Researcher: The target is a bacterial BclA C-terminal domain-containing protein, possibly just one domain of it, and the starting design is an 81-residue minibinder.

Target: MPPDGATTVAPGADVTFPQNGPNSGTDISRVEPGTFNLAQAGTYYVMFEVSVDEAGQLLLTLNGEDLPYTTVGRATGTSQIVGMALVTTAVENSTLTVRNPAGNPTSLTLTPLAGGTQPVSAHLVIMQIG

Starting binder: GEDEEEEKENDLLVELMRIVALKAGNVQYYFPDDDEKGKYKKKKKLSKKRKEEILKAAESFLKRNGQDVSEVDFFEKLLNQ

Backbone model:
């Protein structure tokens, strides 16, 4: 049976990251399973790696709005979608998500093994730099 | 080909991501389950060549995605700590 980390992200839905990592402060927090609060207005690096079965794309949203310039993807299934973006927030307590864009045709399946024998996962790093 | 080059670049960016999660202040890291915690407990010392490869991958990524490449300096400072 696959681990509990396997999930399907439909077009328009957000990737979930159920565990907090080692550096947990109050300035960046998970407020819903796939939604992250950025307490201060500022500039952030946001980096993600998501292993999926399908060819597809992911992007970042800010305050519910897609950020098209952050779109990344792979044309090959059973691969990692890796993204990195600078995100600038104008107001306190902006919210950020990683989304399968609503216009795309394919749900993305996060697989713990990604076609191999080793566990793989979805990772997100959010870091304020300004 | 280009797919192999993209995979190499992605591997370097994932390595950077893991270094950021271990070294940076004011950073938050999220992952799917407890099994991933062991992957971030210890990092091997990076050679100067490896640091340069990682920084070049980050610069290339920012450039081709139309983002401010000057912000690579943040990663350079972090890697040299």
């Amino acid at each position: 049976m696959p681990p509990d980390g396997a999930t399907t992200v439909a077009p328009g839905a957000d990737v979930t990251f159920p565990q907090n990592g080692p550096n947990s402060g109050t300035d960046i927090s998970r407020v819903e399973p796939g939604t992250f609060n950025l307490a201060q207005a500022g500039t952030y690096y946001v980096m993600f790696e998501v292993s999926v079965d399908e060819a597809g794309q992911l992007l970042l949203t800010l305050n519910g709005e897609d950020l098209p310039y952050t779109t990344v993807g792979r044309a090959t299934g059973t691969s990692q979608i890796v993204g990195m973006a600078l995100v600038t927030t104008a107001v306190e307590n902006s919210t950020l998500t990683v989304r399968n864009p609503a216009g795309n045709p394919t749900s993305l399946t996060l697989t713990p093994l990604a076609g191999g024998t080793q566990p793989v996962s979805a990772h997100l790093v959010i870091m304020q730099i300004g | 080909g280009e797919d192999e080059e993209e995979e190499k670049e992605n591997d370097l960016l994932v390595e950077l991501m893991r270094i950021v999660a271990l070294k940076a202040g004011n950073v938050q890291y999220y992952f799917p389950d407890d099994d991933e915690k062991g992957k971030y407990k210890k990092k091997k010392k990076l050679s100067k060549k490896r640091k340069e490869e990682i920084l070049k991958a980050a610069e290339s990524f920012l450039k081709r995605n139309g983002q401010d490449v000057s912000e690579v300096d943040f990663f350079e400072k972090l890697l040299n700590q």

What does the site look like?

Modeller: It is mostly strands, with nonpolar target residues such as M47, V82, M84 and M127 and polar ones such as R74 and H123. Three binder helices rest there, and a binder strand pairs with the target's backbone at L124 and I126. All structures and binding outcomes here are in silico predictions, not measurements.

Researcher: Call the best design so far the parent sequence. How does D3E/N10L/D68Q compare with it?

Modeller: It underperforms in silico. In the first helix, L10 keeps the contact with target V82 and adds R74, while E3 only grazes target T76. Loop residue 68 loses its faint touch on target L86, and binder E71 its backbone hydrogen bond to Y45. Those polar losses may outweigh the added packing.

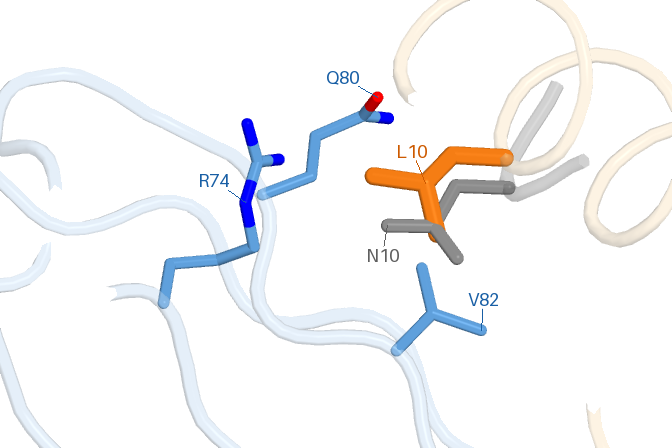
N10L near target R74, Q80 and V82, with the old side chain gray, the new one orange and target residues blue. Throughout, dashed lines are the polar contacts of just the one model drawn; only those that persist from model to model count as bonds in the text.

Researcher: What about L16V/L62Y/F75Y, one substitution in each helix?

Modeller: The calculation disfavors it. Y75 gains a hydrogen bond to target Y45, but both it and the shorter V16 leave M47. Y62 still meets target M84. The binder shifts, breaking its E7 salt bridge to R74. Uncovering the nonpolar M47 is a plausible cost.

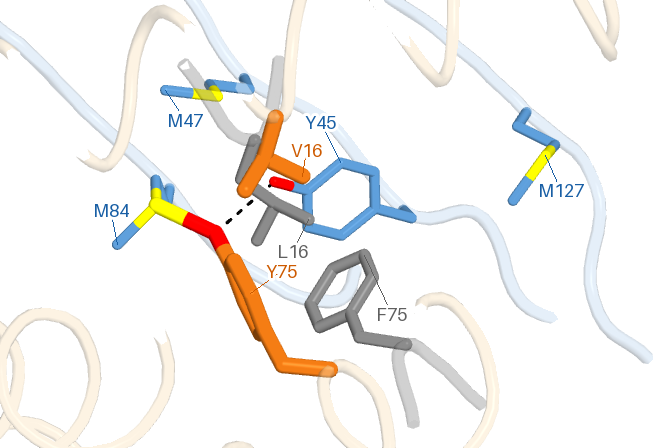
F75Y and L16V with target Y45, M47, M84 and M127.

Researcher: And D33G/L62Y?

Modeller: That pair is predicted to be harmful. Loop residue 33 hardly engages the target either way. Y62 lies against target M84 as leucine does, but nearby binder Q67 loses its hold on Y69, M84 and A85, perhaps displaced by the larger ring.

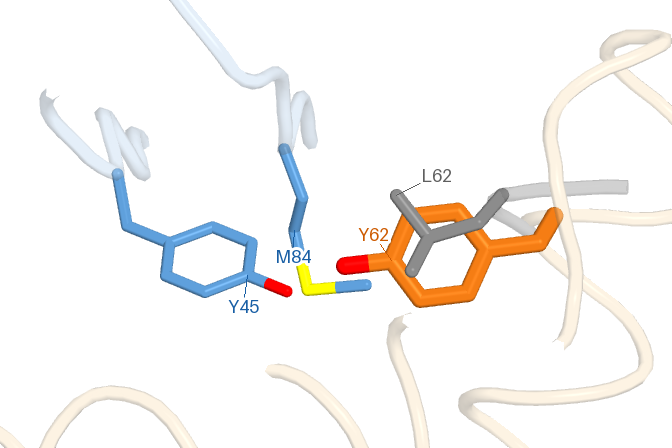
L62Y beside target Y45 and M84.

Researcher: How does V27A/F31R/D68G fare?

Modeller: It underperforms the parent sequence. On the binder's strand, R31 replaces a loosely placed phenylalanine, hydrogen bonding to target T16 and packing on P18, L110 and A122. However, A27 gives up target M127, G68 drifts from L86, and the salt bridge from binder E7 to R74 goes. New bonds in one place apparently don't repay losses elsewhere.

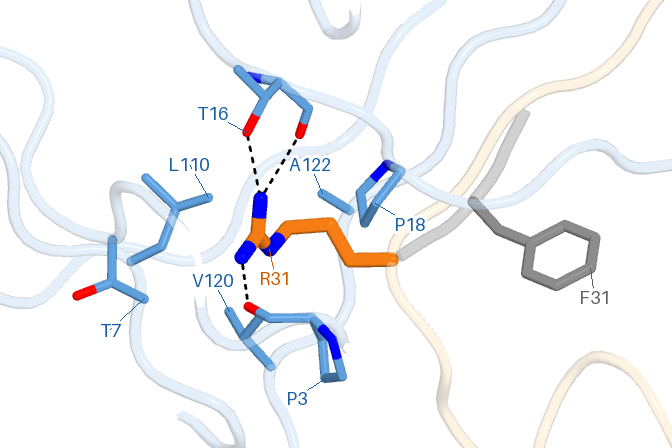
F31R among target T16, P18, L110 and A122.

Researcher: What happens with N10I/F61D?

Modeller: It is strongly disfavored, and no reliable bound arrangement emerges. In the parent sequence, N10 rests on target V82, and F61, in the second helix, covers V72, G83 and M84. Burying a carboxylate on that nonpolar patch would be costly, though I10 may contribute too.

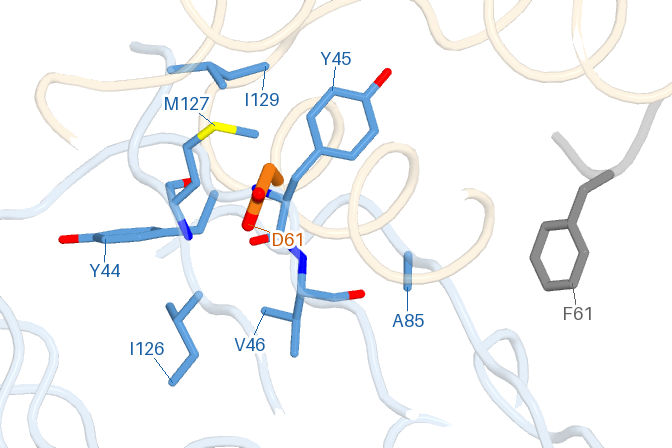
F61D overlaid on the earlier design's pose, with target Y45, A85 and M127.

Researcher: What does E6I/G25K/Y30F do?

Modeller: It is predicted to be helpful and becomes the parent sequence. On the strand, F30 keeps the backbone pairing with target L124 and the packing on F17, N20 and F36, while adding side-chain contact with I28, R30 and L124. Dropping the hydroxyl may suit this largely nonpolar pocket. I6 still leans on target R74 without a salt bridge, and loop residue K25 just brushes Q128. No substitution can be credited separately.

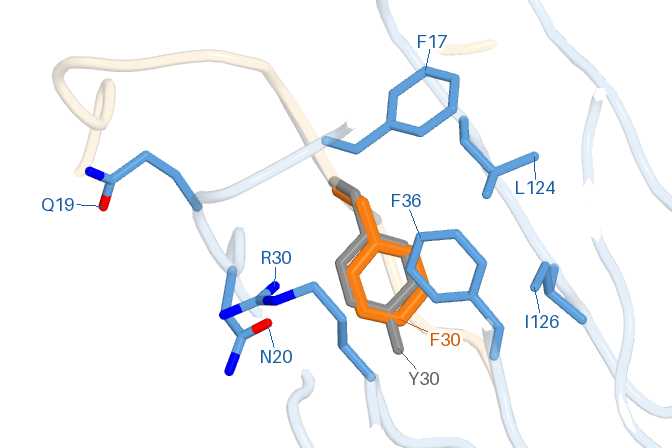
Y30F among target F17, N20, R30, F36 and L124.

Researcher: And Y29E/F31Y, on either side of that phenylalanine?

Modeller: The calculation favors it, so both carry forward. The backbone bonds to target G21 and Q19 remain. E29 gives up tyrosine's packing on G21, P22 and V125, but both new side chains hydrogen bond to target H123. Polar partners seem to suit that histidine, although binder D11 also gains bonds to T117.

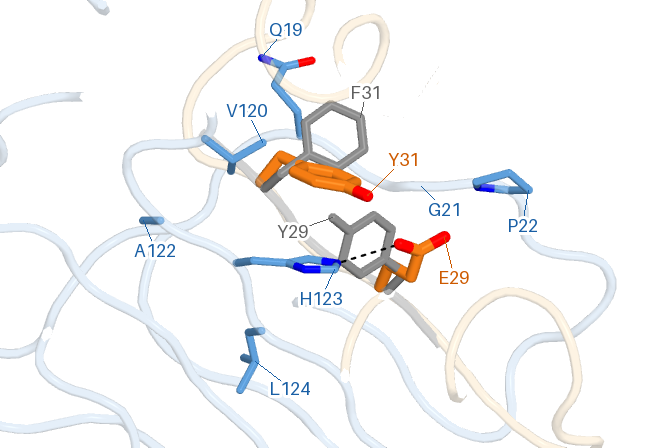
F31Y and Y29E near target Q19, G21 and H123.

Researcher: How about E7Q/N26F/P32V?

Modeller: It underperforms badly, with no dependable placement on the target. In the parent sequence, E7 touches target G115, while N26 pairs with the Q128 backbone and P32 rests on A122, at opposite ends of the binder's strand. Altering both flanking loops could unsettle the strand, but the contacts can't identify the cause.

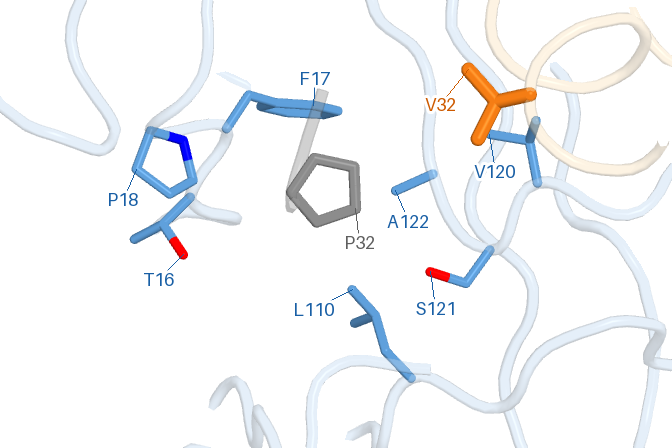
P32V overlaid on the earlier design's pose, near target P18, S121 and A122.

Researcher: And P32I/K37L/K39I, all in the loop after the strand?

Modeller: That is predicted to be harmless but no improvement, so the parent sequence stays. Unlike proline, I32 has a backbone NH, and it pairs with target S121 and A122 while packing on P18. Replacing the lysines removes hydrogen bonds to the target backbone at N20 and P119. Gains and losses may cancel.

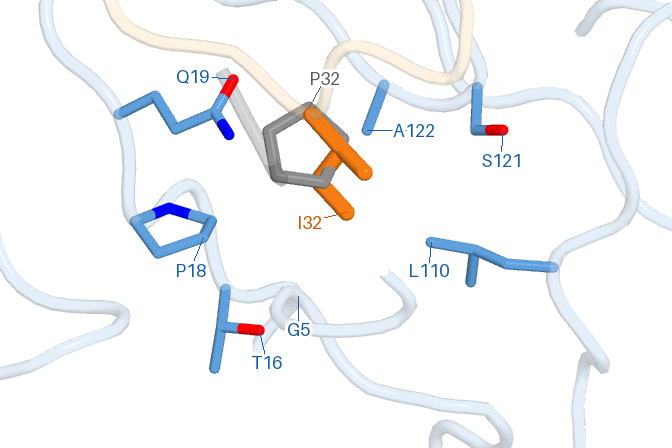
P32I near target P18, S121 and A122.

Researcher: What comes of A21E/P32D/Y40F?

Modeller: It outperforms in silico and is the new parent sequence. D32 pairs with the target A122 backbone and also hydrogen bonds through its side chain to the backbone of S121 and A122, which a short carboxylate is well shaped to do. In the first helix, E21 replaces a marginal alanine contact with bonds to target H123 and N23, and binder R18 joins it at H123. F40 leaves target V120 and H123. The credit belongs to the set.

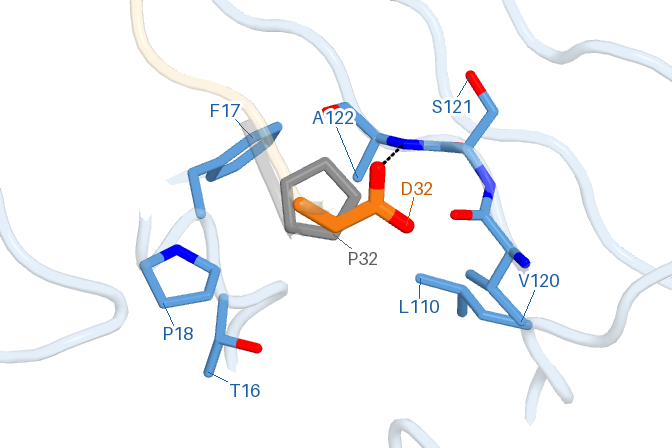
P32D near target V120, S121 and A122.

Researcher: How does D3E/V20I/D32I compare?

Modeller: It is disfavored. E3 keeps the salt bridge to target R74 but not the hydrogen bond to T76. In the same helix, I20 holds target M127 and loses M47. I32 packs on T16 and P18, but cannot make aspartate's side-chain bonds. Any of these losses could matter.

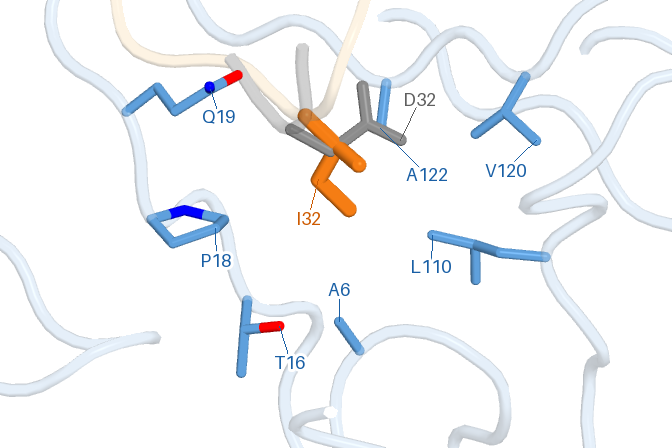
D32I with target T16, P18 and A122.

Researcher: And D32I/L62Y?

Modeller: The calculation disfavors it heavily. I32 retains backbone pairing with target A122 without the side-chain bonds, and Y62 stays on M84. The first helix also loosens at target R74, Q80 and V82. The local contacts don't explain so large a drop.

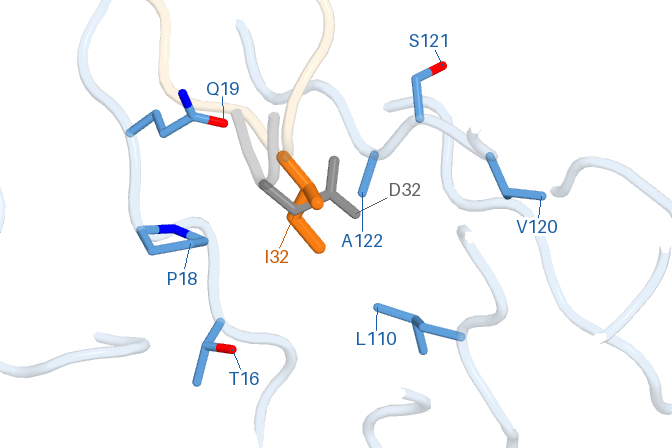
D32I beside target P18, S121 and A122.

Researcher: What about V20F/D32E?

Modeller: It is predicted to be harmful. F20 covers target M47 and M127 as valine does, but binder F75 loses M47, possibly through crowding. E32 keeps the charge, yet reaches to target T7 instead of bonding its side chain to S121 and A122. That suggests length matters here as well as charge.

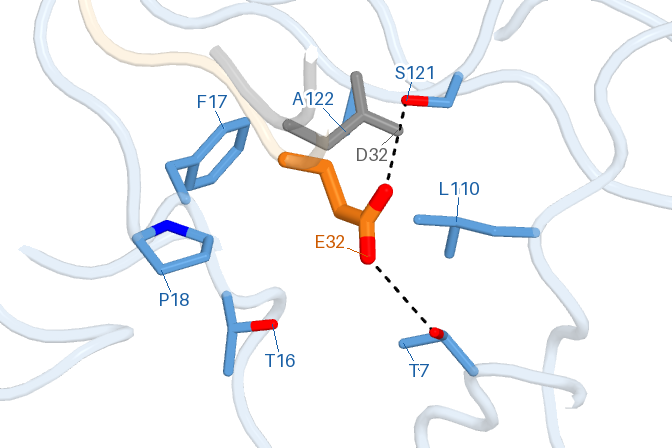
D32E near target T7, L110 and A122.

Researcher: How does D32I/D33G/L78I do?

Modeller: This variant underperforms. I32 trades aspartate's side-chain bonds for packing on target P3 and P18, while G33 adds a backbone bond to Q19. Residue 78, in the third helix, stays off the target. The first helix again loses contacts at R74, Q80 and V82, so the cost may extend beyond the loop.

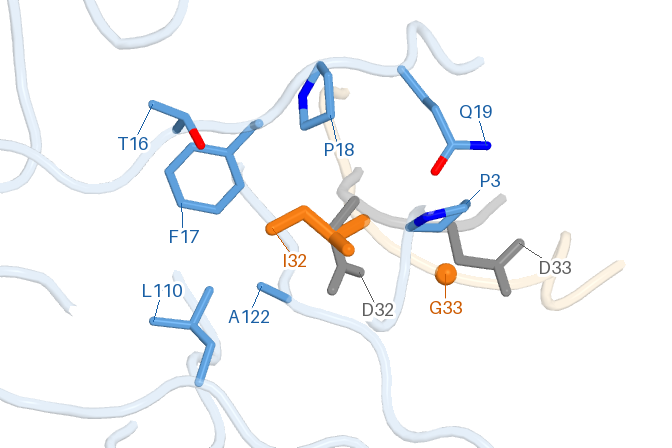
D32I and D33G near target P3, P18, Q19 and A122.

Researcher: And V20K/F61W/E71V?

Modeller: It is predicted to be very harmful. W61 keeps phenylalanine's contacts and adds target V82. But K20 abandons M47 and M127, and V71, in the third helix, loses the hydrogen bond to Y45 and the packing on L86. A charge facing those methionines is a likely liability.

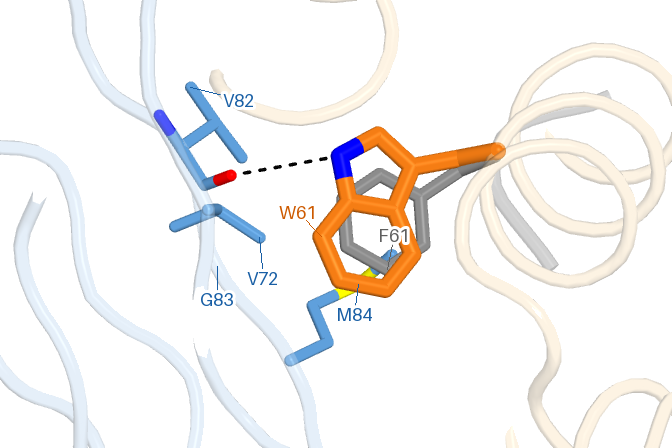
W61 from F61W against target V72, V82, G83 and M84.

Researcher: What is the prediction for E29Y/Y31P/D32K?

Modeller: The calculation disfavors it. Y29 lacks the bonds that glutamate now makes to target N23, P31 loses tyrosine's bond to H123, and K32 stretches toward T16, away from S121. Binder F30 also slips off F17 and N20. Backbone pairing survives, so the side chains probably matter in their own right.

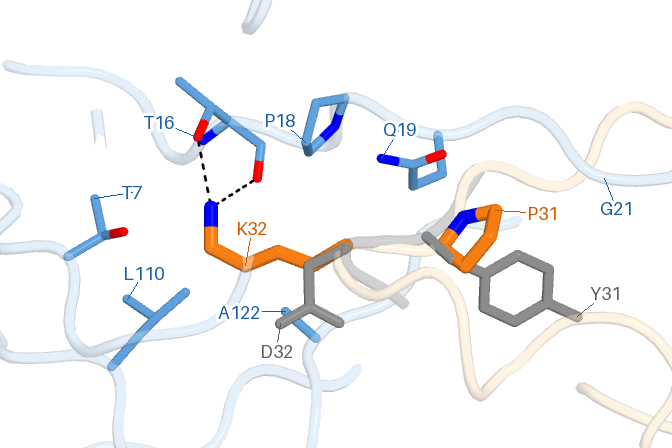
D32K and Y31P near target T16, Q19, G21 and A122.

Researcher: How about A24K/F30M/L62E?

Modeller: It underperforms by a wide margin, and the binder repositions. Loop residue K24 gains a bond to the target I126 backbone, but M30 loses both the pocket around F17 and F36 and the pairing with L124. E62 leaves target M84. A flexible methionine may anchor poorly where a ring fits, and a carboxylate is an unlikely partner for M84.

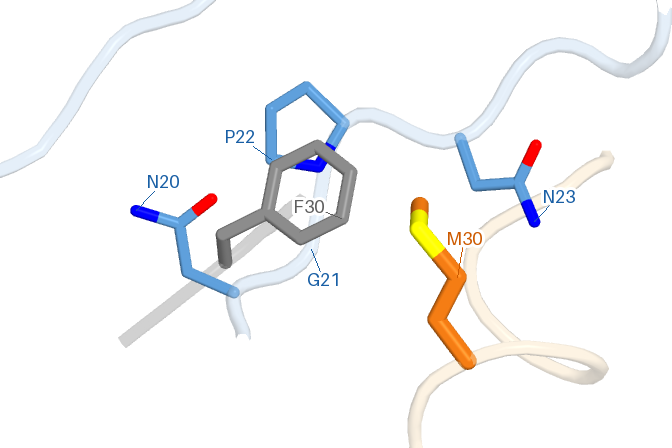
F30M with the old binder overlaid on the new pose, near target N20, G21, P22 and N23.

Researcher: And Q28N/E29Y/D32K?

Modeller: It is disfavored in silico. On the strand, N28 still pairs with target I126 and bonds to N23. Y29 swaps its own N23 bonds for packing on V125, and K32 lies on P18 and L110 without aspartate's side-chain bonds. Extra packing again seems a poor exchange for these polar links.

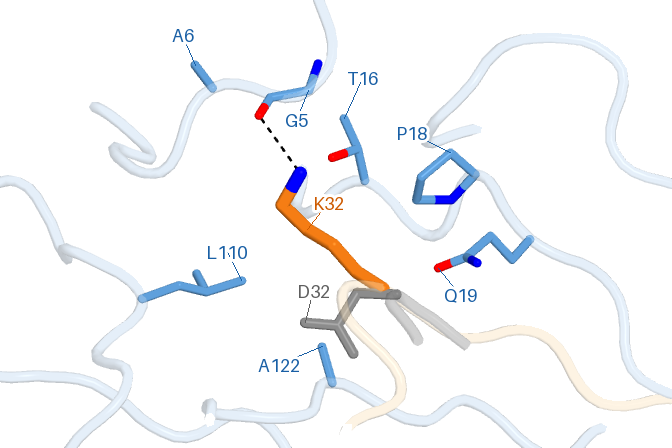
D32K near target P18, L110 and A122.

Researcher: Which design is best overall?

Modeller: The one combining E6I/G25K/Y30F, Y29E/F31Y and A21E/P32D/Y40F. It far outperforms the start in silico, with a confidently modelled interface.

Final binder: GEDEEIEKENDLLVELMRIVELKAKNVQEFYDDDDEKGKFKKKKKLSKKRKEEILKAAESFLKRNGQDVSEVDFFEKLLNQ

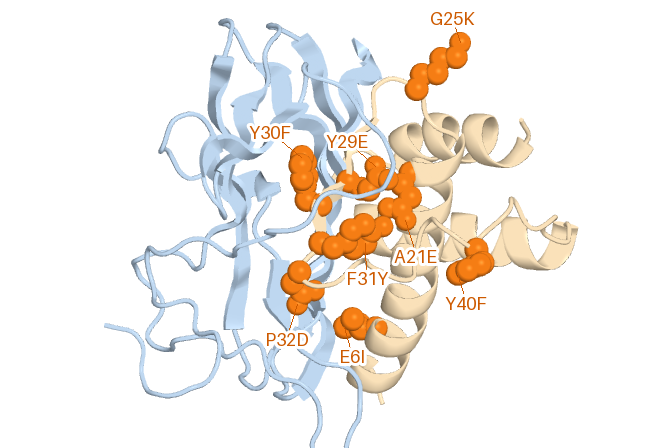
The final complex, with the target pale blue, the binder pale orange and side chains that differ from the start as orange spheres.

Researcher: So what does this target want from a binder?

Modeller: The predictions favor a strand paired with the target's backbone, with phenylalanine at binder position 30 in the F17, F36 and L124 pocket. Around it they favor hydrogen-bonding side chains: E29 toward target N23, E21 and Y31 toward H123, and a short aspartate at 32 toward S121 and A122.

On the helices they favor nonpolar cover, with binder M17, V20 and F75 over target M47, and F61 and L62 over M84. Binder D3 and E71 add polar links to target R74 and Y45.

Substitutions come in groups, so individual roles remain inferences. With that caveat, the predictions argue against charges at binder positions 20, 61 and 62, tyrosine at 62, methionine at 30, and replacing D32 with something longer or nonpolar.